# Minibinder variants against an SseB N-terminal domain

An arginine near the C-terminus of the target, an SseB protein N-terminal domain-containing protein, stood out in the binding site: it offered a charge to pair with, a long side chain to lie against and a backbone to hydrogen bond with. The 67-residue minibinder met it with the first of two helices, while its second strand paired with strands of the target. All structures and binding effects described here were predicted by computation, and none was measured.

Target sequence: MDDDVHALAAEQGLNLEALHAALAALRMHAGGDIFYVFWLPRGRVGSDNGKKRSRTLLAFPSPDAALGFAQRNRLVHPPDVPRLRLLSLAQLLRAILREPSIVALHLVFDTEDLQSYPPGHLPPGLHLTRADVVRLIGAQP

Starting binder sequence: SPAELFSVKNYVLLFVASEEEAERARRESPRARRKLFSIVDRFREALRENKGGGAELEAKLQALLAE

Co-folded model of the target and the binder:
């Protein structure tokens, strides 16, 4: 959808052709344009903001990948079950740029090895810090 | 396990990774990151030099992606 791309360009003062190219390159290396993220519209999963911890926005290529990660990391505690939401790459980039709490975006690869990754580890994926995102789209620091 | 979710504006949950895990993730994808940034940097150079139409810029992008 072009609305999120145009909004990102306007928010960051970007040339649309350059942004289009950055998104195309990102889509190719991440393996897709649409990703699943965890969402919890009402509950809070934790109140400890951990000053030295990395808060990473995880984006999964499929619902099964997301669910498997949540189960292995004991992130599913009924009745407190996180939901999944679809976001485009443009929406993911807007999220990390707008929210200081997000220090990195991790785009998980669609591989069979996801089922064997130990708890607490980030699965194989393309890991982009906020600085990487700024550089990728040509935004001002 | 240090794996936690943290709500941002009640919509998106974030994974709380240890510093060691975050550093490992950065190190394990350097080739993909380098290639990605190479494509973007080279396209921006072409954009600055190109006074032609969008078709020429799109062809350049596709050539870069095909490398």
């Amino acid at each position: 959808m072009d609305d999120d791309v145009h909004a990102l360009a306007a928010e960051q003062g970007l040339n649309l052709e350059a942004l289009h190219a950055a998104l195309a390159a990102l889509r190719m290396h991440a393996g897709g344009d649409i990703f699943y993220v965890f969402w919890l519209p009402r509950g809070r999963v934790g109140s400890d903001n951990g000053k030295k911890r990395s808060r990473t926005l995880l984006a999964f290529p499929s619902p099964d990948a997301a669910l498997g990660f949540a189960q292995r990391n004991r992130l599913v505690h009924p009745p407190d079950v996180p939901r999944l939401r679809l976001l485009s790459l443009a929406q993911l980039l807007r999220a990390i740029l707008r929210e200081p709490s997000i220090v990195a975006l991790h785009l998980v690869f669609d591989t069979e090895d996801l089922q064997s990754y130990p708890p607490g580890h980030l699965p194989p994926g393309l890991h982009l810090t906020r600085a990487d995102v700024v550089r990728l789209i040509g935004a001002q620091p | 396990s240090p794996a936690e979710l943290f709500s941002v504006k009640n919509y998106v949950l974030l994974f709380v990774a240890s510093e060691e895990e975050a550093e490992r993730a950065r190190r394990e994808s350097p080739r993909a990151r380098r290639k990605l940034f190479s494509i973007v940097d080279r396209f921006r150079e072409a954009l600055r030099e190109n006074k032609g139409g969008g078709a020429e810029l799109e062809a350049k992008l596709q050539a870069l992606l095909a490398e």

Each trial was made from, and compared with, the current lead, which at first was the starting design.

## The second helix and the strands

Trial 1 introduced L61E; the binder was now predicted to bind the target far less readily. Binder Leu61, in the second helix, had rested on target Ala21, and the variant could not be placed reliably on the target. An alanine methyl group offers nothing to offset a charge, so glutamate was probably a poor partner for it.

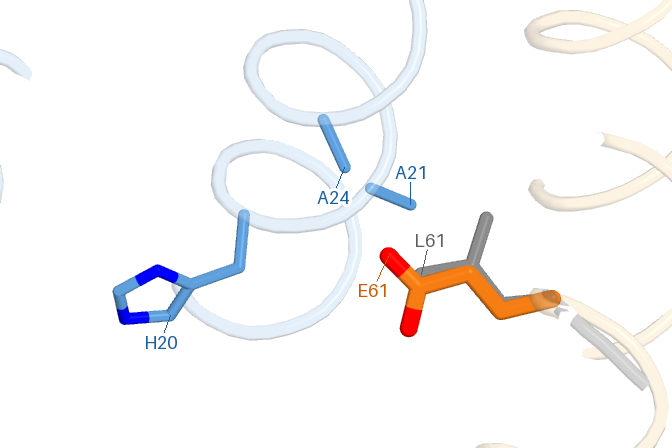
L61E, with the old side chain in gray, the new one in orange and target His20, Ala21 and Ala24 in blue. In every panel, a dashed line is a polar contact in that particular model; the description keeps to bonds found in a majority of the models.

In the prediction for trial 2, F6Q/S29E/L65F appeared to compromise binding severely. Binder Phe6 had lain against target Arg55, binder Ser29 had grazed target Gly125 and His127, and binder Leu65 had covered target Ala24, Ala25 and Met28. No dependable complex emerged. A rigid ring may have fitted poorly in place of Leu65, but any of the three substitutions could have been responsible.

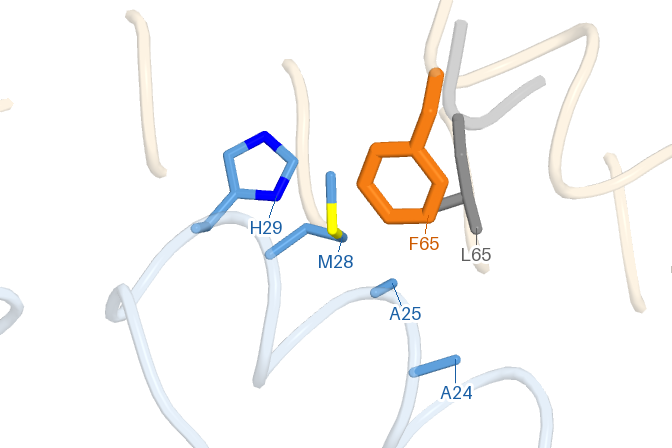
L65F beside target Ala24, Ala25, Met28 and His29.

Computed for L5I/V16Y/V40I in trial 3: weaker binding to the target. In the second strand, binder Tyr16 kept valine's contact with target Arg53 and added a hydrogen bond to Arg55, while binder Ile40 still met target Ala22 and Leu136. However, binder Ile5 lost leucine's hold on target Leu75 and Pro82, and binder Ala3, Phe6 and Leu13 also lost contacts. These losses may have outweighed the new bond.

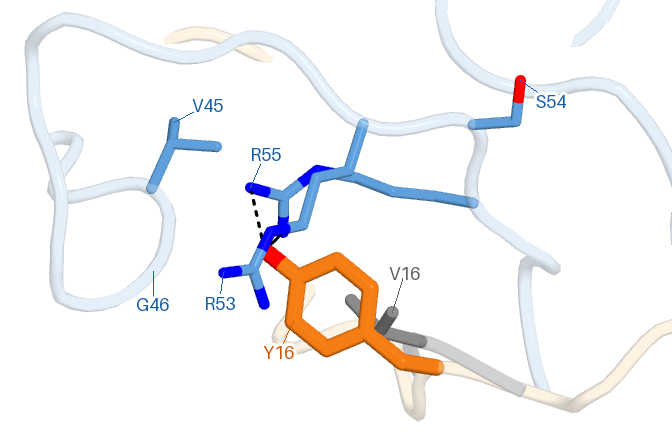
V16Y beside target Arg53, Ser54 and Arg55.

## The helical face

Built into the current lead in trial 4, V12I/A32Q/L36W was predicted to loosen binding greatly. Binder Val12 had touched target Leu57, binder Ala32 had just reached target His29, and binder Leu36 had sat among target Ala25, Leu26 and Leu136. The variant found no convincing position. Tryptophan plausibly overfilled that nonpolar patch, although it was not tested alone.

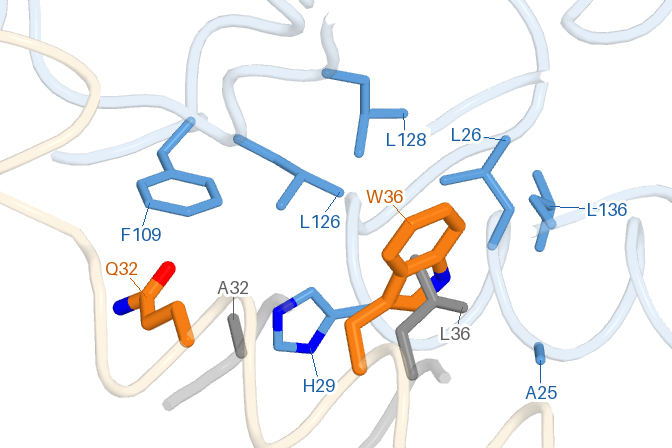
L36W and A32Q near target Ala25, Leu26, His29, Phe109 and Leu136.

Trial 5 introduced L36V; the binder was now expected to bind more readily. Binder Val36, in the first helix, retained the contacts with target Ala25, Leu26 and Leu136 and added His29. Binder Ala32 reached target Phe109, although binder Leu65 left target Ala25 and binder Arg33 drew near the like charge of target Arg135. The shorter side chain may have let the helix settle closer. This variant became the current lead.

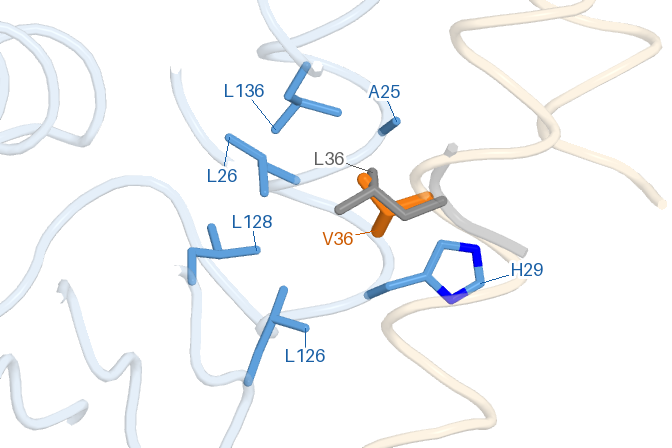
L36V among target Ala25, Leu26, His29 and Leu136.

As modelled in trial 6, F43Y appeared to be neutral for binding. Binder Phe43, in the first helix, had lain across target Ala18 and Ala21, whereas tyrosine kept only Ala21. Elsewhere, binder Lys9 gained a contact with target Glu99. The position seemed to accept either ring with no benefit from the hydroxyl, and the substitution was not kept.

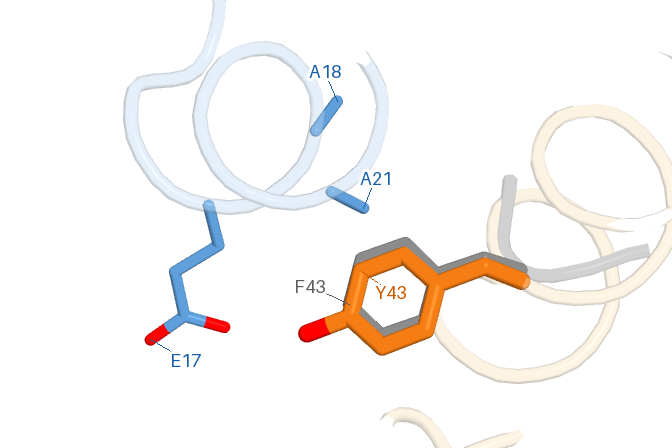
F43Y beside target Glu17, Ala18 and Ala21.

Computed for L61Y in trial 7: far weaker binding. With tyrosine replacing the binder leucine that had touched target Ala21, the arrangement of the two chains became uncertain. Together with L61E, this suggested that the spot suited a moderately sized aliphatic side chain better than a charge or a large polar ring.

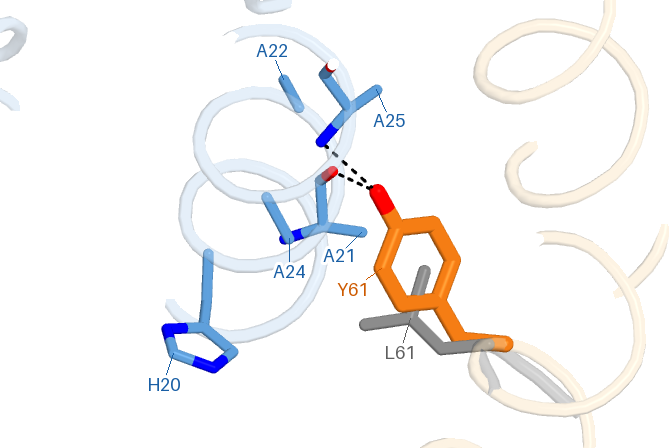
L61Y near target His20, Ala21, Ala24 and Ala25.

Placed in the current lead in trial 8, A3L/R33V/L65E was predicted to loosen binding sharply. Binder Ala3 had contacted target Asn73, binder Arg33 had formed a salt bridge with target Asp132, and binder Leu65 had leaned on target Ala24 and Met28. The new contacts could not be established. Removing the bridge and putting a charge against a nonpolar surface were both plausible costs.

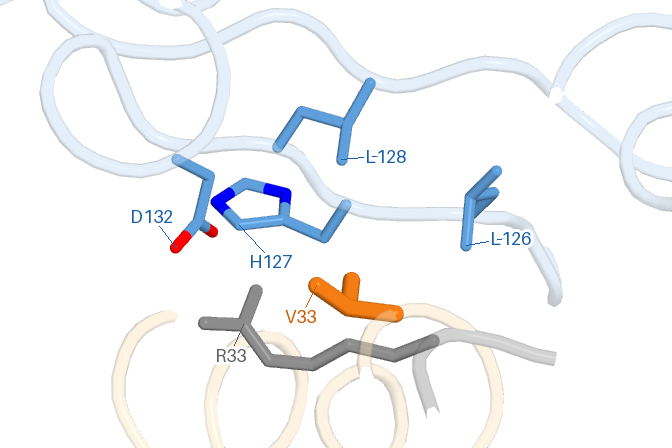
R33V near target Leu126, His127, Leu128 and Asp132.

Trial 9 brought in F6T/K35Y/I39L; the binder was now predicted to bind much less readily. Binder Phe6 had met target Gly46, Ser47 and Arg55, while binder Lys35 and Ile39 had rested on target His29 and Ala25, respectively. All three side chains changed shape, and without a trustworthy model of the complex the cause remained open.

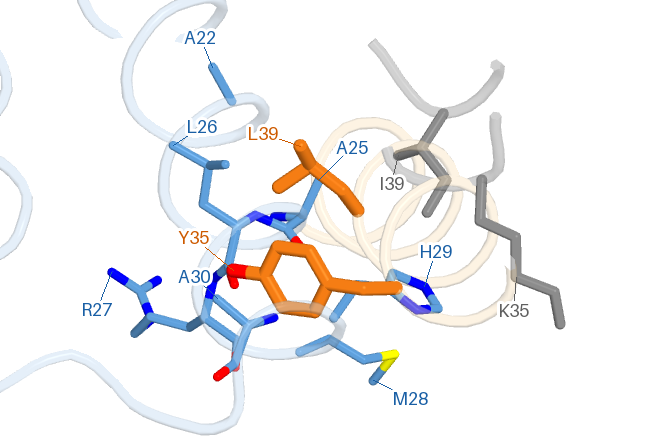
K35Y and I39L, with the variant laid onto the earlier design's pose, near target Ala25, Met28 and His29.

## The N-terminus, first helix and paired strand

By the calculation in trial 10, P2D appeared to make little difference to binding. Binder Pro2, in the N-terminal loop, had touched target Gly120, whereas aspartate had no lasting partner. Binder Lys9 and Val12 picked up target Glu99 and Leu57, respectively, and binder Tyr11 stopped packing against target Leu40. The proline contact seemed dispensable, and the current lead was unchanged.

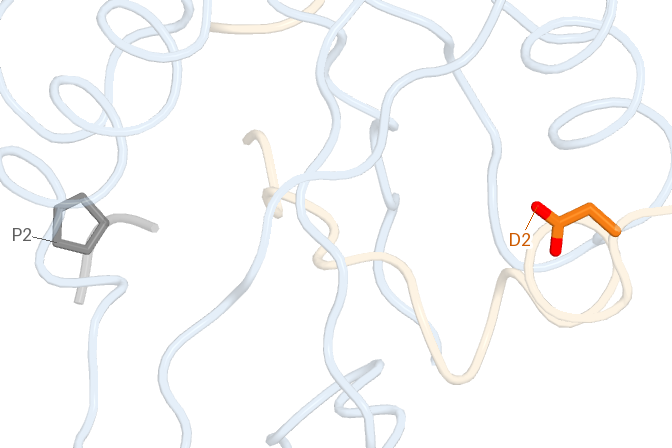
P2D, with the old binder laid onto the new pose and no target residue close enough to be drawn.

Computed for A25L in trial 11: much weaker binding. Binder Ala25, in the first helix, had been tucked against target Leu122 and His127, and the leucine variant had no clear placement. Since this was the only substitution, the likeliest reading was that the gap held a methyl group but had too little room for leucine.

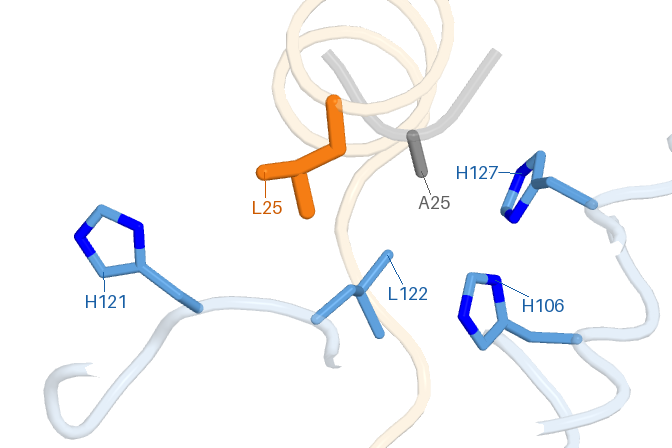
A25L, with the variant laid onto the earlier design's pose, beside target His106, His121, Leu122 and His127.

Added to the current lead in trial 12, L13K/V36I/F37Q was expected to loosen binding drastically. Binder Leu13 had paired its backbone with target Phe38 and nestled against Phe38, Trp39, Leu40 and Pro82. Binder Val36 and Phe37 had shared target Leu136, with the ring also covering Asp132 and Arg135. No reliable complex was obtained. Making two hydrophobic contact residues polar probably hurt, and the isoleucine's share was unknown.

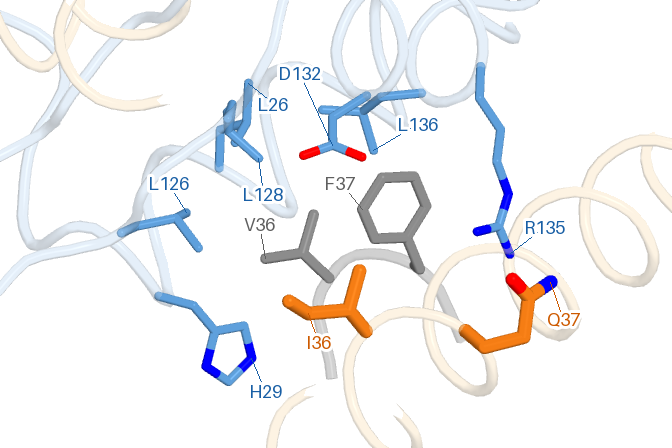
V36I and F37Q, with the variant laid onto the earlier design's pose, near target Leu26, Asp132, Arg135 and Leu136.

Trial 13 introduced L14E; the binder was predicted to bind about as before. Binder Leu14, in the second strand, had contacted target Arg55, Thr56, Leu57 and Ile102, but glutamate only brushed Arg55. The binder shifted, losing backbone hydrogen bonds to target Phe38 and Leu40, while its Phe6 found target Gln91 and Arg94 and its Asn10 found target Trp39. The new contacts may have offset the losses, so a similar outcome did not mean a similar interface. Leu14 stayed in the current lead.

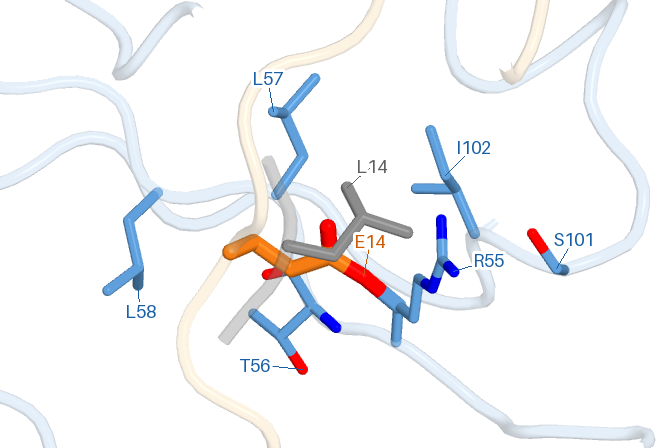
L14E near target Arg55, Thr56, Leu57 and Ile102.

In the prediction for trial 14, S7L/F15M/L61I appeared to compromise binding heavily. Binder Ser7 had only skimmed the target loop from Gly43 to Val45. Binder Phe15 had paired its backbone with target Thr56 and set its ring against Leu58, Phe69 and Leu122, and binder Leu61 had met target Ala21. The variant's position was unresolved. Losing the ring or reshaping the sensitive Leu61 contact could each have contributed.

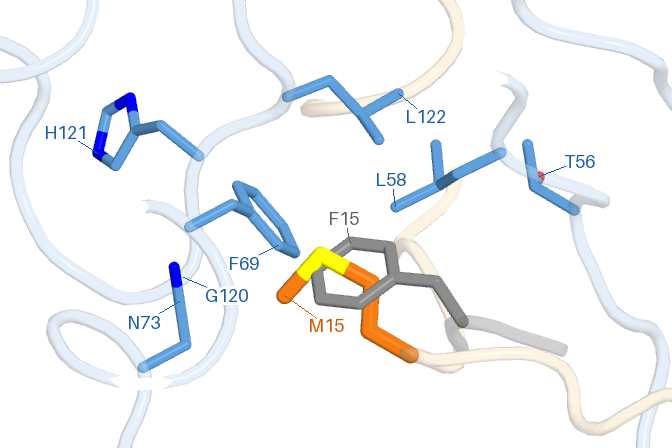
F15M among target Thr56, Leu58, Phe69 and Leu122.

Computed for F37Y in trial 15: weaker binding. Binder Tyr37 kept phenylalanine's contacts with target Asp132, Arg135 and Leu136 and added a hydrogen bond to Asp132. However, binder Arg33 lost its salt bridge to that aspartate, and binder Ala32 left target Phe109. The hydroxyl may have competed with the bridge, a cost apparently not repaid by new contacts with target His127 and Leu128.

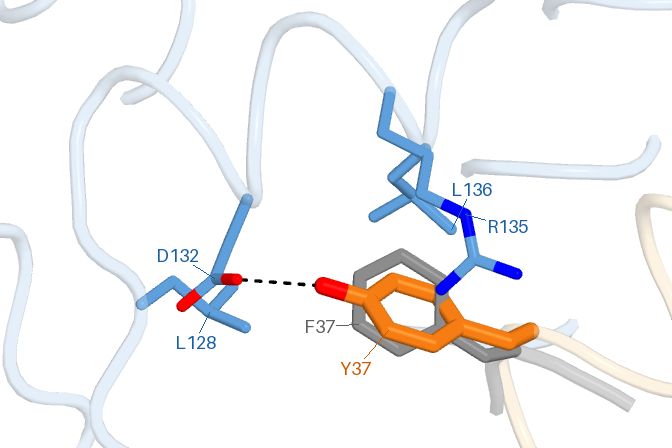
F37Y beside target Leu128, Asp132, Arg135 and Leu136.

## The loops and the edges of the site

Made in the current lead in trial 16, L5I was predicted to preserve binding. Both isomers at this binder loop position touched target Leu75, so the branching seemed to matter little. This hinted that L5I alone did not explain trial 3, although that trial began from a different design. The substitution was not carried forward.

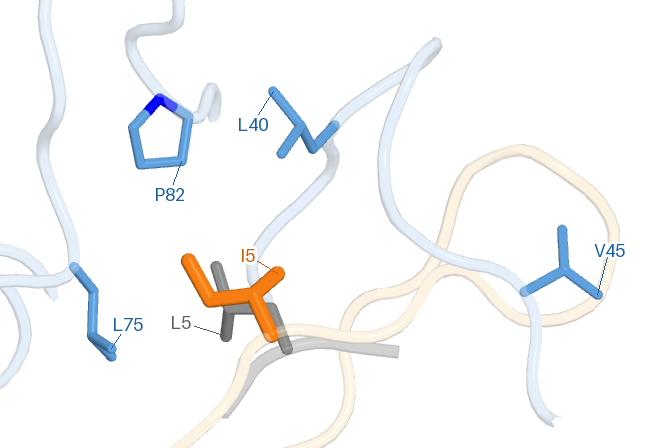
L5I near target Leu40, Val45, Leu75 and Pro82.

Trial 17 introduced L5H/Y11G/R44K; the binder was now predicted to bind more readily. Binder Gly11 gave up tyrosine's packing along target Leu40 to Gly43 but kept the backbone hydrogen bond with Leu40. Binder residue 5 moved from target Leu75 to Gly120, binder Pro2 reached target Arg74, and binder Phe6 gained target Phe69 and Asn73. Binder Lys44 bonded to the backbone of target Arg135, where arginine had reached Leu136 and Ile137. Glycine's flexibility may have helped the N-terminal segment resettle, but no substitution was isolated. All three passed into the current lead.

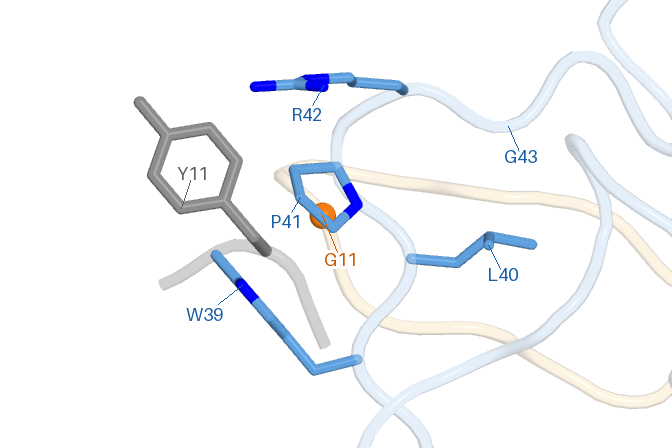
Y11G alongside target Trp39, Leu40, Pro41, Arg42 and Gly43.

As modelled in trial 18, V16E/P30E/K44R appeared to boost binding. Binder Glu16 kept valine's contact with target Arg53 and formed a salt bridge with Arg55. The restored binder Arg44 hydrogen bonded to the backbone of target Arg135, Leu136 and Ile137, where lysine had reached only Arg135. Binder residue 30 had no persistent target contact before or after. Charge pairing and arginine's broader array of hydrogen bond donors were plausible contributors, though their effects could not be separated. All three substitutions were kept.

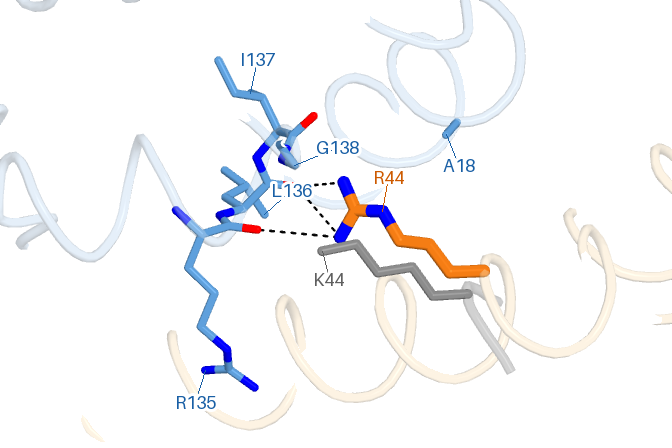
K44R near target Ala18, Arg135, Leu136, Ile137 and Gly138.

## The whole interface

The best design was that of trial 18. It differed from the start by L5H/Y11G/V16E/P30E/L36V, was predicted to bind far better, and had a confidently modelled interface.

Final binder sequence: SPAEHFSVKNGVLLFEASEEEAERARRESERARRKVFSIVDRFREALRENKGGGAELEAKLQALLAE

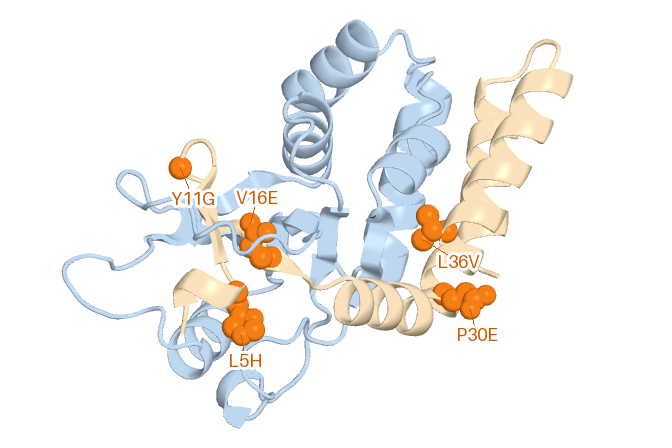
The final complex, with the target in pale blue, the binder in pale orange and the side chains that differ from the start as orange spheres.

Against the target's helices, the predictions favored closely fitted nonpolar side chains on the binder: valine at 36 and 40, phenylalanine at 37, leucine at 61 and 65, and either phenylalanine or tyrosine at 43. Binder position 25, facing target Leu122 and His127, favored staying small. Single substitutions supported the preferences at 25, 36, 37 and 61, while those at 40 and 65 rested on combined changes.

Along the strand, the favored design paired the backbones of its residues 11, 13, 15 and 17 with the target and kept hydrophobic Leu13 and Phe15. Its charged residues had specific partners: binder Glu16 with target Arg55, binder Arg33 with target Asp132, binder Asp41 with target Arg135, and binder Arg44 with the adjoining target backbone.

The predictions tolerated the single changes tried at binder positions 2 and 5, and at 14 with a shift in pose. They argued against a charge or a large ring at 61, added bulk at 25 and a hydroxyl at 37, and, less certainly, against a bulky residue at 36 or a charge at 13 or 65.